The target is a bacterial DUF4325 domain-containing protein.

Target sequence: MTTINDAMNEIKIGDVLHSSFAVSTEQGEMIFKLISNYFTQDNQVAVDFTNVDLIVSTFLNAAIGQLYGEYTTDYIQKHLTIENMSNEDLQVLKLVTDRAKEYFKDKRGFDNVFKKNFPNAEE

Starting nanobody sequence: QVQLVESGGGLAQAGGSLRLSCAASGRTFGLKVMAWFRQPPGKEREFVAAGRVDSDDTYYADSVKGRFTISRDNAKNTVYLQMNSLKPEDTAVYYCAAVRGVGRNSNSRTIYWGQGTQVTVSS

In silico complex, binder last:
Amino acid sequence: MTTINDAMNEIKIGDVLHSSFAVSTEQGEMIFKLISNYFTQDNQVAVDFTNVDLIVSTFLNAAIGQLYGEYTTDYIQKHLTIENMSNEDLQVLKLVTDRAKEYFKDKRGFDNVFKKNFPNAEE
Amino acid sequence: QVQLVESGGGLAQAGGSLRLSCAASGRTFGLKVMAWFRQPPGKEREFVAAGRVDSDDTYYADSVKGRFTISRDNAKNTVYLQMNSLKPEDTAVYYCAAVRGVGRNSNSRTIYWGQGTQVTVSS
Repeated sequence: MTTINDAMNEIKIGDVLHSSFAVSTEQGEMIFKLISNYFTQDNQVAVDFTNVDLIVSTFLNAAIGQLYGEYTTDYIQKHLTIENMSNEDLQVLKLVTDRAKEYFKDKRGFDNVFKKNFPNAEE
Repeated sequence: QVQLVESGGGLAQAGGSLRLSCAASGRTFGLKVMAWFRQPPGKEREFVAAGRVDSDDTYYADSVKGRFTISRDNAKNTVYLQMNSLKPEDTAVYYCAAVRGVGRNSNSRTIYWGQGTQVTVSS
């Protein structure tokens, strides 16, 4: 008889936000920080949208889209699971993540051109 | 099908007030959330305020907290947005949204949109 170790790490959006509305950047930043904490420990995490009645792109960009600026797509795919999101909300999420991937790809390209032209510029 | 009709938009001076209404008709049974969004000129549609149909839970964008109030008349299936202390930045097309909830066996959430009402706030 084998004991099952380690339950899947889970973020229940409605519980964390104390709200059925996932609509603001500030709410998204809370979720981003929680996901990032799991990722810095090299842990997987599931984000559960049960009882979230309104989800908008502003929230999803802050919570999920930002991850593409710090982690590779492959890393995110292996470590992040989305649960209990409607098909309509999944379509919004796809648009958000596709835009985030392109934005951070373009930003890195711009940073490389900037460094070539101004090699010792500091902020 | 749910039809949403906004009214009450128009011209206002800075510091003034307007009250928007959104009447829901058709198959309104099962709506969980009524919300207001706006689209400023040349910008993406952004969240303004939301309220649950079955409770007093509300949520406001930071930019409108303390100035705007969402309320609902359940007998009329109508949601209101009282907009006080208007600023030129509040100029936008305001959209009503209604969210039909997902049942325990459904993975679909439907958002219905009104056609919008223009709000213009001068100087």

All structures and binding effects described here are computed predictions, and none is an experimental measurement.

## Mutant 1: Val33Leu/Asn107Tyr/Ser108Thr

In the starting nanobody, Val33 of CDR1 rests against target Phe21. In CDR3, Asn107 shares a backbone hydrogen bond with target Asn87, and Ser108 grazes target Ser86 and Glu88. Predicted binding is greatly reduced by these swaps, so the starting design remains the incumbent. The mutant has no reliable placement on the target. Leucine may be too bulky beside Phe21, but its effect cannot be separated from the others.

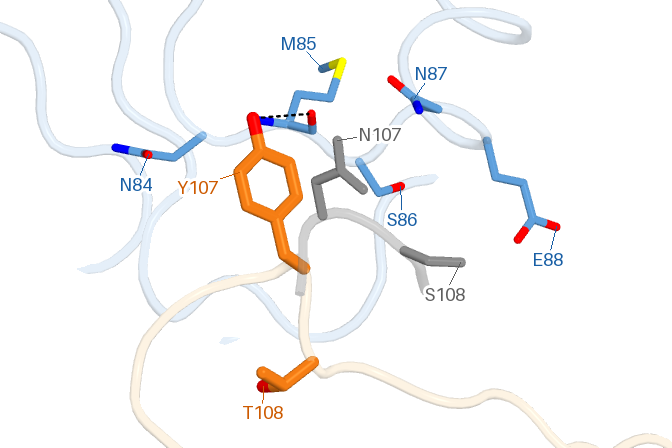
Asn107Tyr and Ser108Thr near target Asn84 to Glu88, with old side chains gray, new ones orange and target residues blue. Dashes in these pictures mark polar contacts in a single prediction; a bond that most other predictions lack is treated as absent in the text.

## Mutant 2: Val33Ser/Arg52Lys/Asn107Tyr

Val33 and Asn107 now change along with Arg52 of CDR2, which hydrogen-bonds to target Ser20, lies against Phe21 and forms a salt bridge with Asp53. The modelled interaction gets stronger, and this mutant becomes the incumbent.

Lys52 retains the arginine's contacts, while Ser33 still touches target Phe21 and adds a hydrogen bond to Asp53. That aspartate also meets binder Val99 but loses its salt bridge with binder Lys32. Tyr107 has no settled partner. A small hydroxyl group beside the carboxylate plausibly contributes to the gain, although no swap is tested alone.

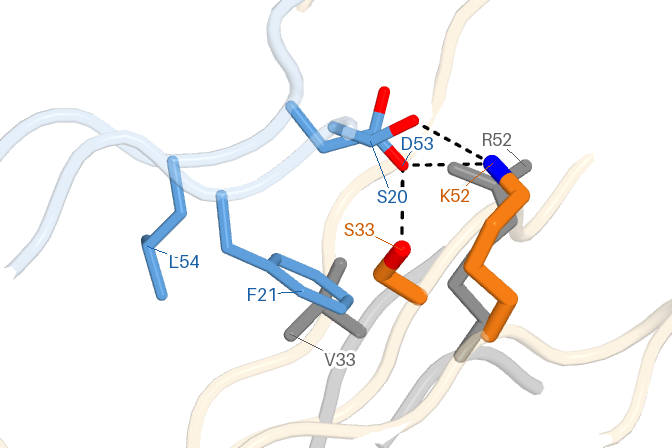
Arg52Lys and Val33Ser with target Ser20, Phe21, Asp53 and Leu54.

## Mutant 3: Ser55Asn/Thr110Lys

Neither Ser55 in CDR2 nor Thr110 in CDR3 makes a lasting contact with the target. The pair of swaps is computed to be favorable and is carried forward. Asn55 still has no partner, and Lys110 only brushes target Glu88. Attraction between their opposite charges may help, but the contacts do little to explain the result.

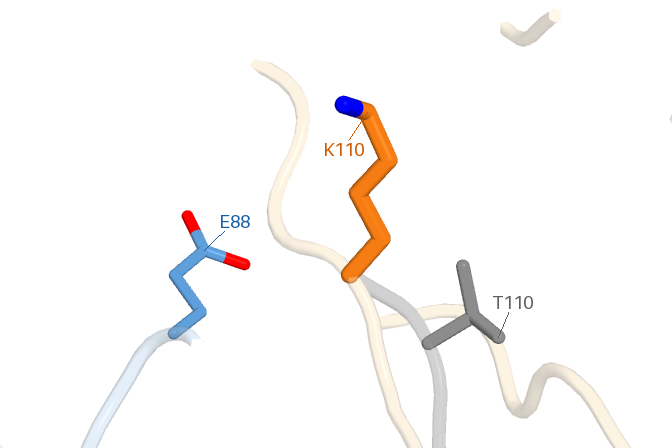
Thr110Lys beside target Glu88.

## Mutant 4: Ser33Arg/Gly51Ser

The incumbent's Ser33 sits against target Phe21 and hydrogen-bonds to Asp53, while Gly51 of CDR2 lies at the edge of Phe21. These swaps are predicted to impair binding severely and are dropped. No dependable complex emerges. Arginine may not fit the space that serine occupies, even though its charge complements the aspartate.

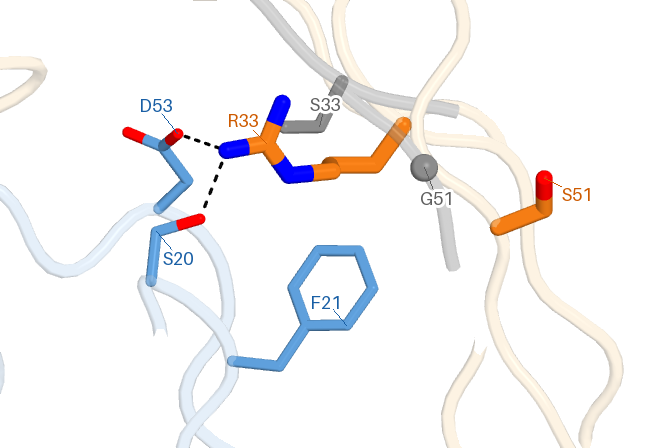
Ser33Arg and Gly51Ser with target Ser20, Phe21 and Asp53.

## Mutant 5: Val99Ser/Ser106Phe/Ile111Phe

All three swaps fall in CDR3. Val99 contacts target Asp53, Ser106 skims target Thr50 and Asn51, and Ile111 lightly touches target Leu54 and Glu88. The modelled interaction gets much weaker, and the incumbent stays. The bound orientation is uncertain, so crowding by the new aromatic rings and loss of valine's contact are only possibilities.

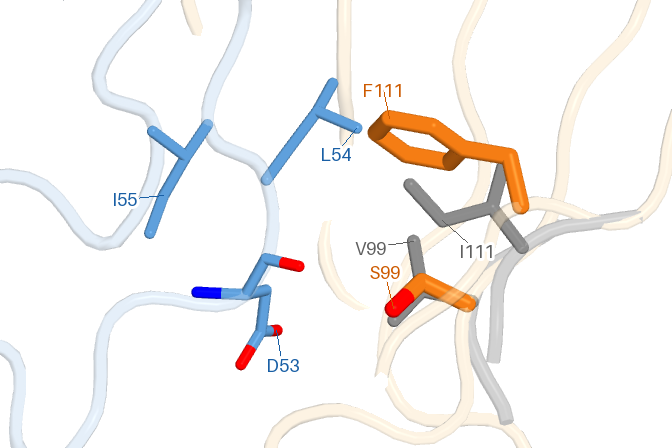
Ile111Phe and Val99Ser, laid onto the incumbent's pose, with target Asp53, Leu54 and Ile55.

## Mutant 6: Ser33Val/Lys52Arg/Arg109Thr

Two swaps restore the starting residues beside target Phe21 and Asp53. The third replaces Arg109 of CDR3, which hydrogen-bonds to the target backbone at Val52 and Asp53 and forms a salt bridge with Asp89. Predicted binding is sharply reduced, and the mutant is set aside.

Val33 cannot supply serine's hydrogen bond, and Thr109 only grazes target Ser86 and Glu88. Binder Arg52 bonds to target Ser20, and binder Lys32 regains its salt bridge with Asp53, but these apparently do not offset the combined losses.

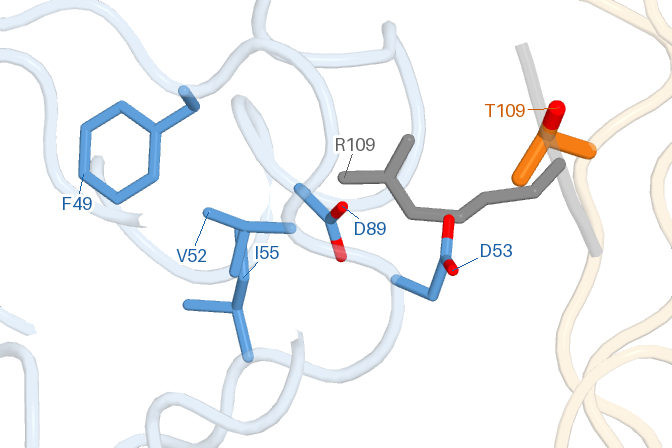
Arg109Thr with target Val52, Asp53 and Asp89.

## Mutant 7: Lys52Asn/Tyr107Phe

Binder Lys52 lies along target Ser20 and Phe21 and pairs with Asp53, while binder Tyr107 now leans on target Asn84. This combination is expected to hurt badly and is not kept. Asn52 scarcely reaches the lysine's partners, and Phe107 has only a glancing contact with target Asn87. A likely cause is that short, neutral asparagine replaces neither lysine's length nor its charge.

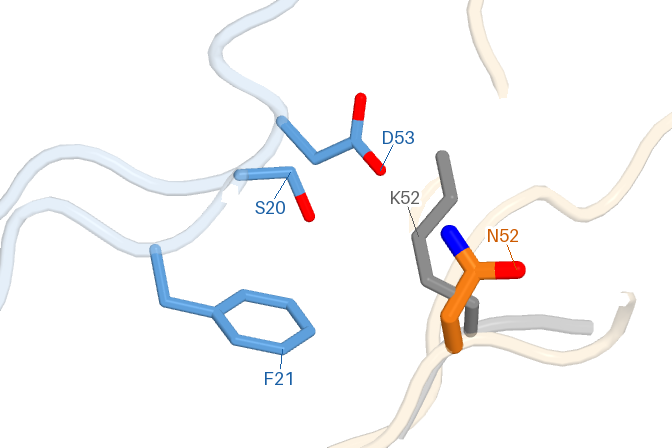
Lys52Asn with target Ser20, Phe21 and Asp53.

## Mutant 8: Lys32Asn/Tyr59Leu/Lys110Ala

Lys32 of CDR1 touches target Asp53, Tyr59 of CDR2 covers target Phe21, Val23 and Gln27, and binder Lys110 brushes target Glu88. The swaps are computed to be highly unfavorable, leaving the incumbent in place. The mutant cannot be positioned with confidence. Leucine may be a poor substitute for the broad tyrosine ring, and removing positive charges near acidic residues could add to the cost.

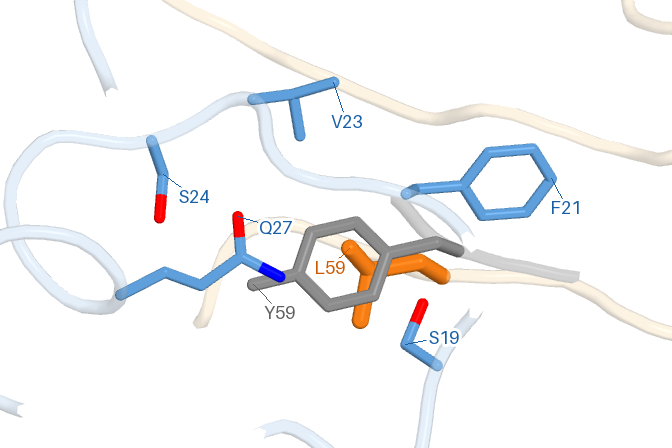
Tyr59Leu with target Phe21, Val23, Ser24 and Gln27.

## Mutant 9: Gly51Trp/Arg109His/Lys110Tyr

Binder Gly51 and Lys110 have marginal contacts with target Phe21 and Glu88, respectively, whereas Arg109 engages target Val52, Asp53 and Asp89. The modelled interaction becomes far weaker, and the swaps are discarded.

His109 nevertheless hydrogen-bonds to target Asp89 and the Asp53 backbone, and Tyr110 rests on target Glu88. Binder Lys32 gains a salt bridge with Asp53, and binder Ser106 a backbone hydrogen bond with target Asn51. These contacts do not account for the loss. Trp51 hardly meets the target, and its bulk may instead strain the nanobody.

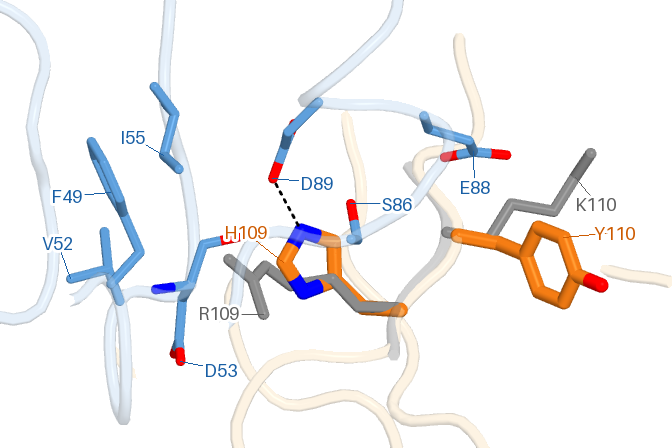
Arg109His and Lys110Tyr with target Val52, Asp53, Glu88 and Asp89.

## Mutant 10: Ser33Asn/Tyr107Leu

These swaps replace the serine bonded to target Asp53 and the tyrosine lying on target Asn84. Predicted binding is much reduced, so neither is retained. No well-defined binding mode is found. Asparagine can donate hydrogen bonds, but its larger amide may not suit serine's site, and the missing ring at position 107 may also matter.

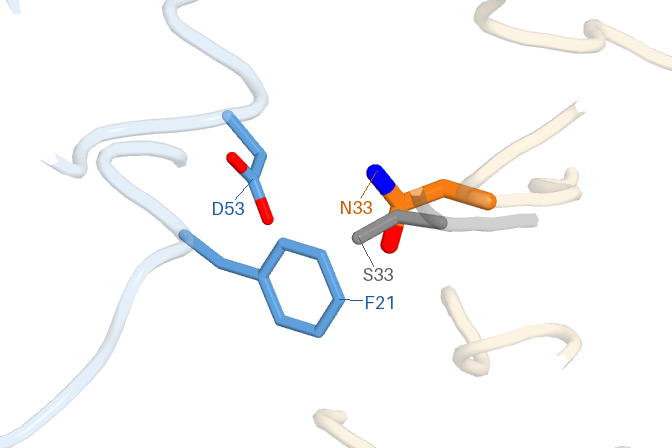
Ser33Asn with target Phe21 and Asp53.

## Mutant 11: Ser33Ala/Ile111Leu

Binder Ser33 gives up the hydroxyl that meets target Asp53, and Ile111, just touching target Leu54 and Glu88, becomes its isomer. The pair is predicted to impair binding greatly, and the incumbent stands. Ala33 keeps the contact with target Phe21 but loses Asp53, although binder Arg109 gains a salt bridge there. Leu111 grazes only Leu54. The result suggests that serine offers more than small size, though the second swap could share the blame.

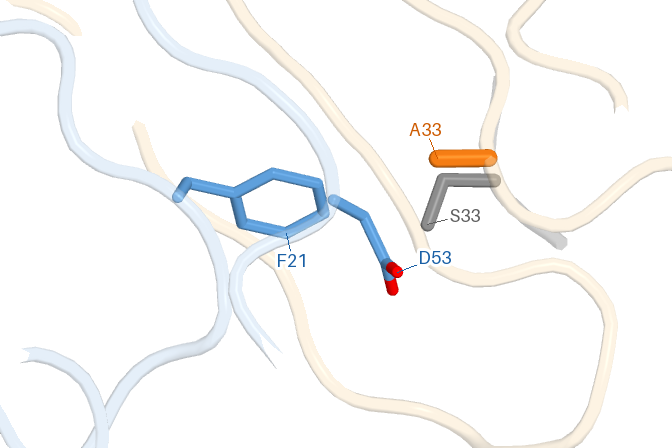
Ser33Ala with target Phe21 and Asp53.

## Mutant 12: Ser33Thr/Arg109Phe

Both replaced residues hydrogen-bond to target Asp53, and Arg109 also reaches target Val52 and Asp89. The change is computed to be strongly unfavorable and is dropped. The mutant's position on the target is unresolved. Threonine's extra methyl group may disturb the fit of the hydroxyl, and phenylalanine brings a nonpolar ring into acidic surroundings.

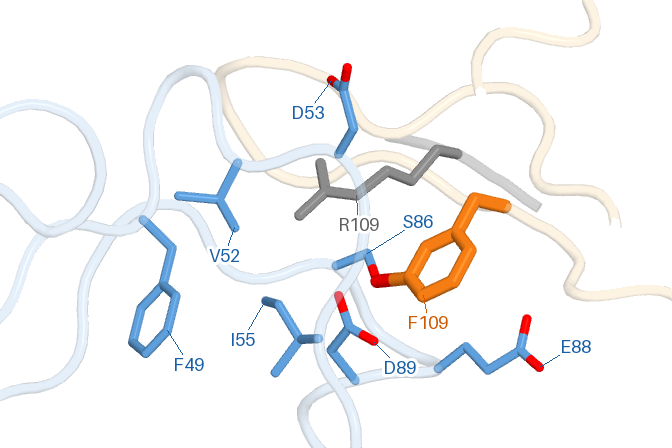
Arg109Phe with target Val52, Asp53, Glu88 and Asp89.

## Mutant 13: Asp57Glu/Arg109Thr

Asp57 of CDR2 makes only slight contact with target Phe21, while binder Arg109 holds its polar network with target Val52, Asp53 and Asp89. Predicted binding is improved, making this the new incumbent.

Glu57 lies against target Ser19, Ser20 and Phe21 and hydrogen-bonds to both serines, including the Ser20 backbone. Thr109 merely brushes target Ser86, but binder Tyr107 gains a hydrogen bond to target Asn84, and the Ile111 backbone bonds to target Glu88. Glutamate's extra methylene probably brings the serines within reach. Arg109Thr also appears in mutant 6, so the arginine seems dispensable when Ser33 remains and other contacts compensate.

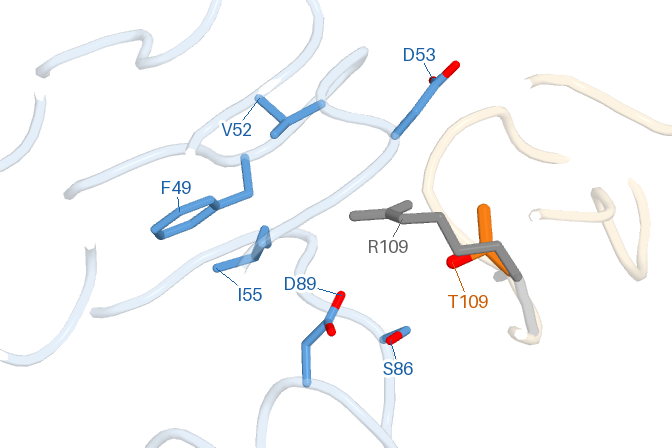
Arg109Thr with target Val52, Asp53, Ser86 and Asp89.

## Mutant 14: Lys52Tyr/Tyr59Phe/Val99Leu

Binder Lys52 touches target Phe21 and pairs with Asp53, which binder Val99 also contacts. Tyr59 covers target Phe21, Val23 and Gln27 and hydrogen-bonds to Ser24. With these swaps the modelled interaction gets much weaker, and the incumbent is retained. There is no trustworthy structure to inspect, but the missing lysine charge and Tyr59 hydroxyl are both plausible causes.

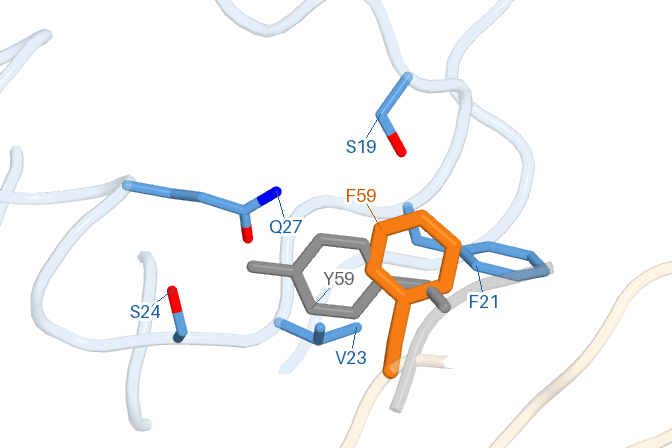
Tyr59Phe with target Phe21, Val23, Ser24 and Gln27.

## Mutant 15: Lys32Arg/Ile111Thr

Binder Lys32 rests against target Asp53, and Ile111 bonds to target Glu88 through its backbone. The swaps are expected to help, and both enter the incumbent. Arg32 keeps the lysine's contact, while Thr111 retains the backbone bond and adds a side-chain hydrogen bond to Glu88. Binder Tyr107 loses its hydrogen bond to target Asn84 but gains contact with Met85. The new hydroxyl facing a carboxylate is the most visible explanation, though its contribution is not isolated.

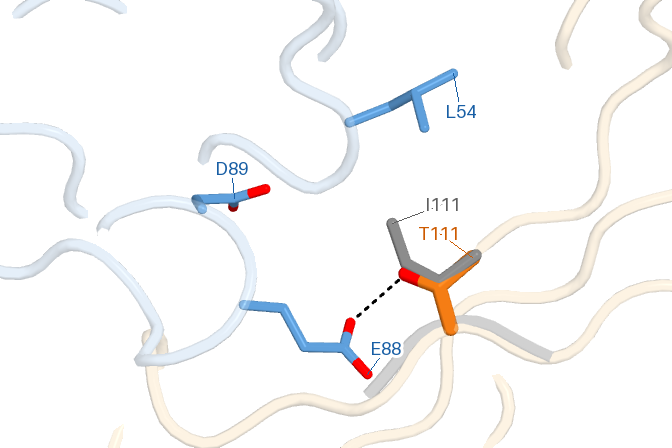
Ile111Thr with target Leu54, Glu88 and Asp89.

## Mutant 16: Gly51Pro/Tyr59Gly/Tyr107Ile

Binder Gly51 borders target Phe21, Tyr59 spans the target patch from Phe21 to Gln27, and Tyr107 lies on target Asn84 and Met85. Predicted binding is heavily reduced, and nothing is carried forward. No convincing docked arrangement results. Glycine removes the whole side chain at position 59, presumably leaving that patch uncovered, and proline may distort CDR2.

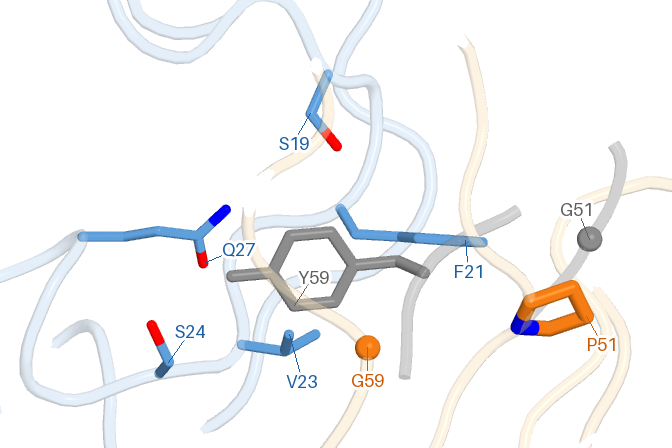
Tyr59Gly and Gly51Pro with target Phe21, Val23, Ser24 and Gln27.

## Mutant 17: Arg32Gly/Glu57Ser/Tyr107Ser

Binder Arg32 meets target Asp53, Glu57 bonds to target Ser19 and Ser20, and Tyr107 contacts target Asn84 and Met85. Shortening all three is computed to be very unfavorable, so the incumbent stays. Only faint contacts remain at these positions: Gly32 with target Asp53, Ser57 with target Phe21, and Ser107 with target Ser86 and Asn87. The smaller residues probably lack the reach to engage these surfaces.

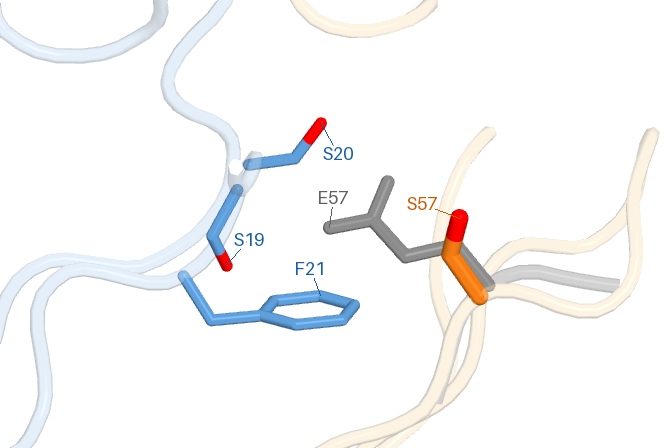
Glu57Ser with target Ser19, Ser20 and Phe21.

## Mutant 18: Thr58Tyr/Tyr107His

Thr58 of CDR2 grazes target Phe21, and binder Tyr107 rests on target Asn84 and Met85. Predicted binding is essentially unchanged, and the incumbent is kept. Tyr58 finds no stable partner, and binder Arg32 and Val99 lose contact with target Asp53. His107 preserves the tyrosine's contacts, suggesting that another flat, polar ring can serve there.

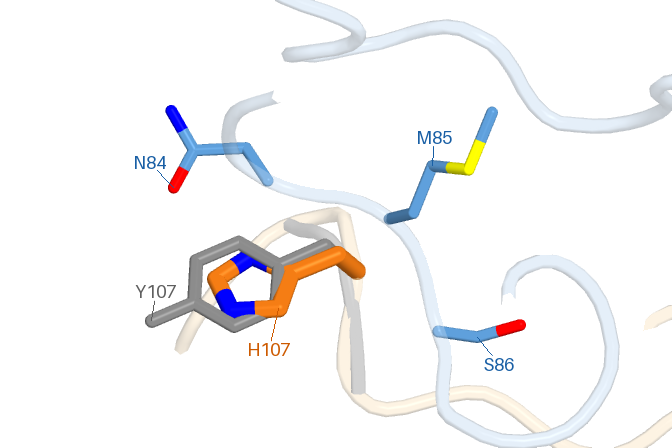
Tyr107His with target Asn84, Met85 and Ser86.

## What the predictions favor

The best design overall is mutant 15, whose predicted binding is greatly improved over the start and whose interface is modelled with confidence. It carries Lys32Arg/Val33Ser/Arg52Lys/Ser55Asn/Asp57Glu/Asn107Tyr/Arg109Thr/Thr110Lys/Ile111Thr.

Final sequence: QVQLVESGGGLAQAGGSLRLSCAASGRTFGLRSMAWFRQPPGKEREFVAAGKVDNDETYYADSVKGRFTISRDNAKNTVYLQMNSLKPEDTAVYYCAAVRGVGRNSYSTKTYWGQGTQVTVSS

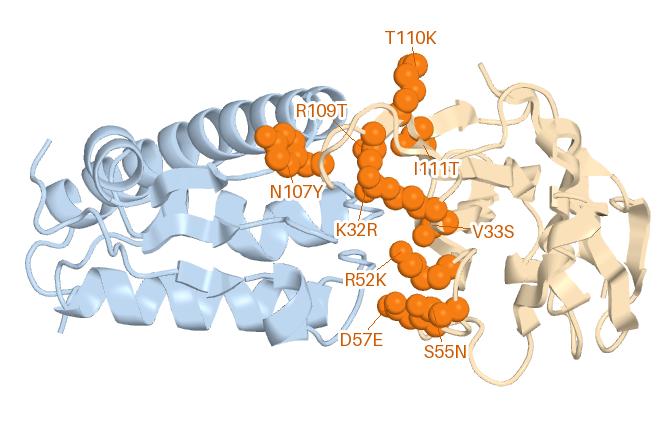
The whole final complex, with the target pale blue, the binder pale orange and side chains that differ from the start shown as orange spheres.

Because the swaps always come in groups, preferences at single positions are inferences. The modelled interface centers on the target's loop residues Phe21 and Asp53. Here the predictions favor a small hydrogen-bonding serine at binder position 33 and a long, positive side chain at 52. They also favor glutamate at 57 to reach target Ser19 and Ser20, and tyrosine at 59 to cover target Phe21, Val23 and Gln27 while bonding to Ser24. The framework residues Phe37 and Phe47, never varied, provide nonpolar contact with target Val23, Leu54 and Val56.

In CDR3, the predictions favor a ring such as tyrosine or histidine at 107, against target Asn84 and Met85. Target Glu88, on a helix, is matched by a salt bridge from Lys110 and hydrogen bonds from Thr111. Position 109 need not be arginine once Ser33 and Glu57 are present.

The changes to avoid are those that recur in mutants with much weaker predicted binding: enlarging Ser33 or removing its hydroxyl, neutralizing position 52, and replacing Gly51, Tyr59 or Val99.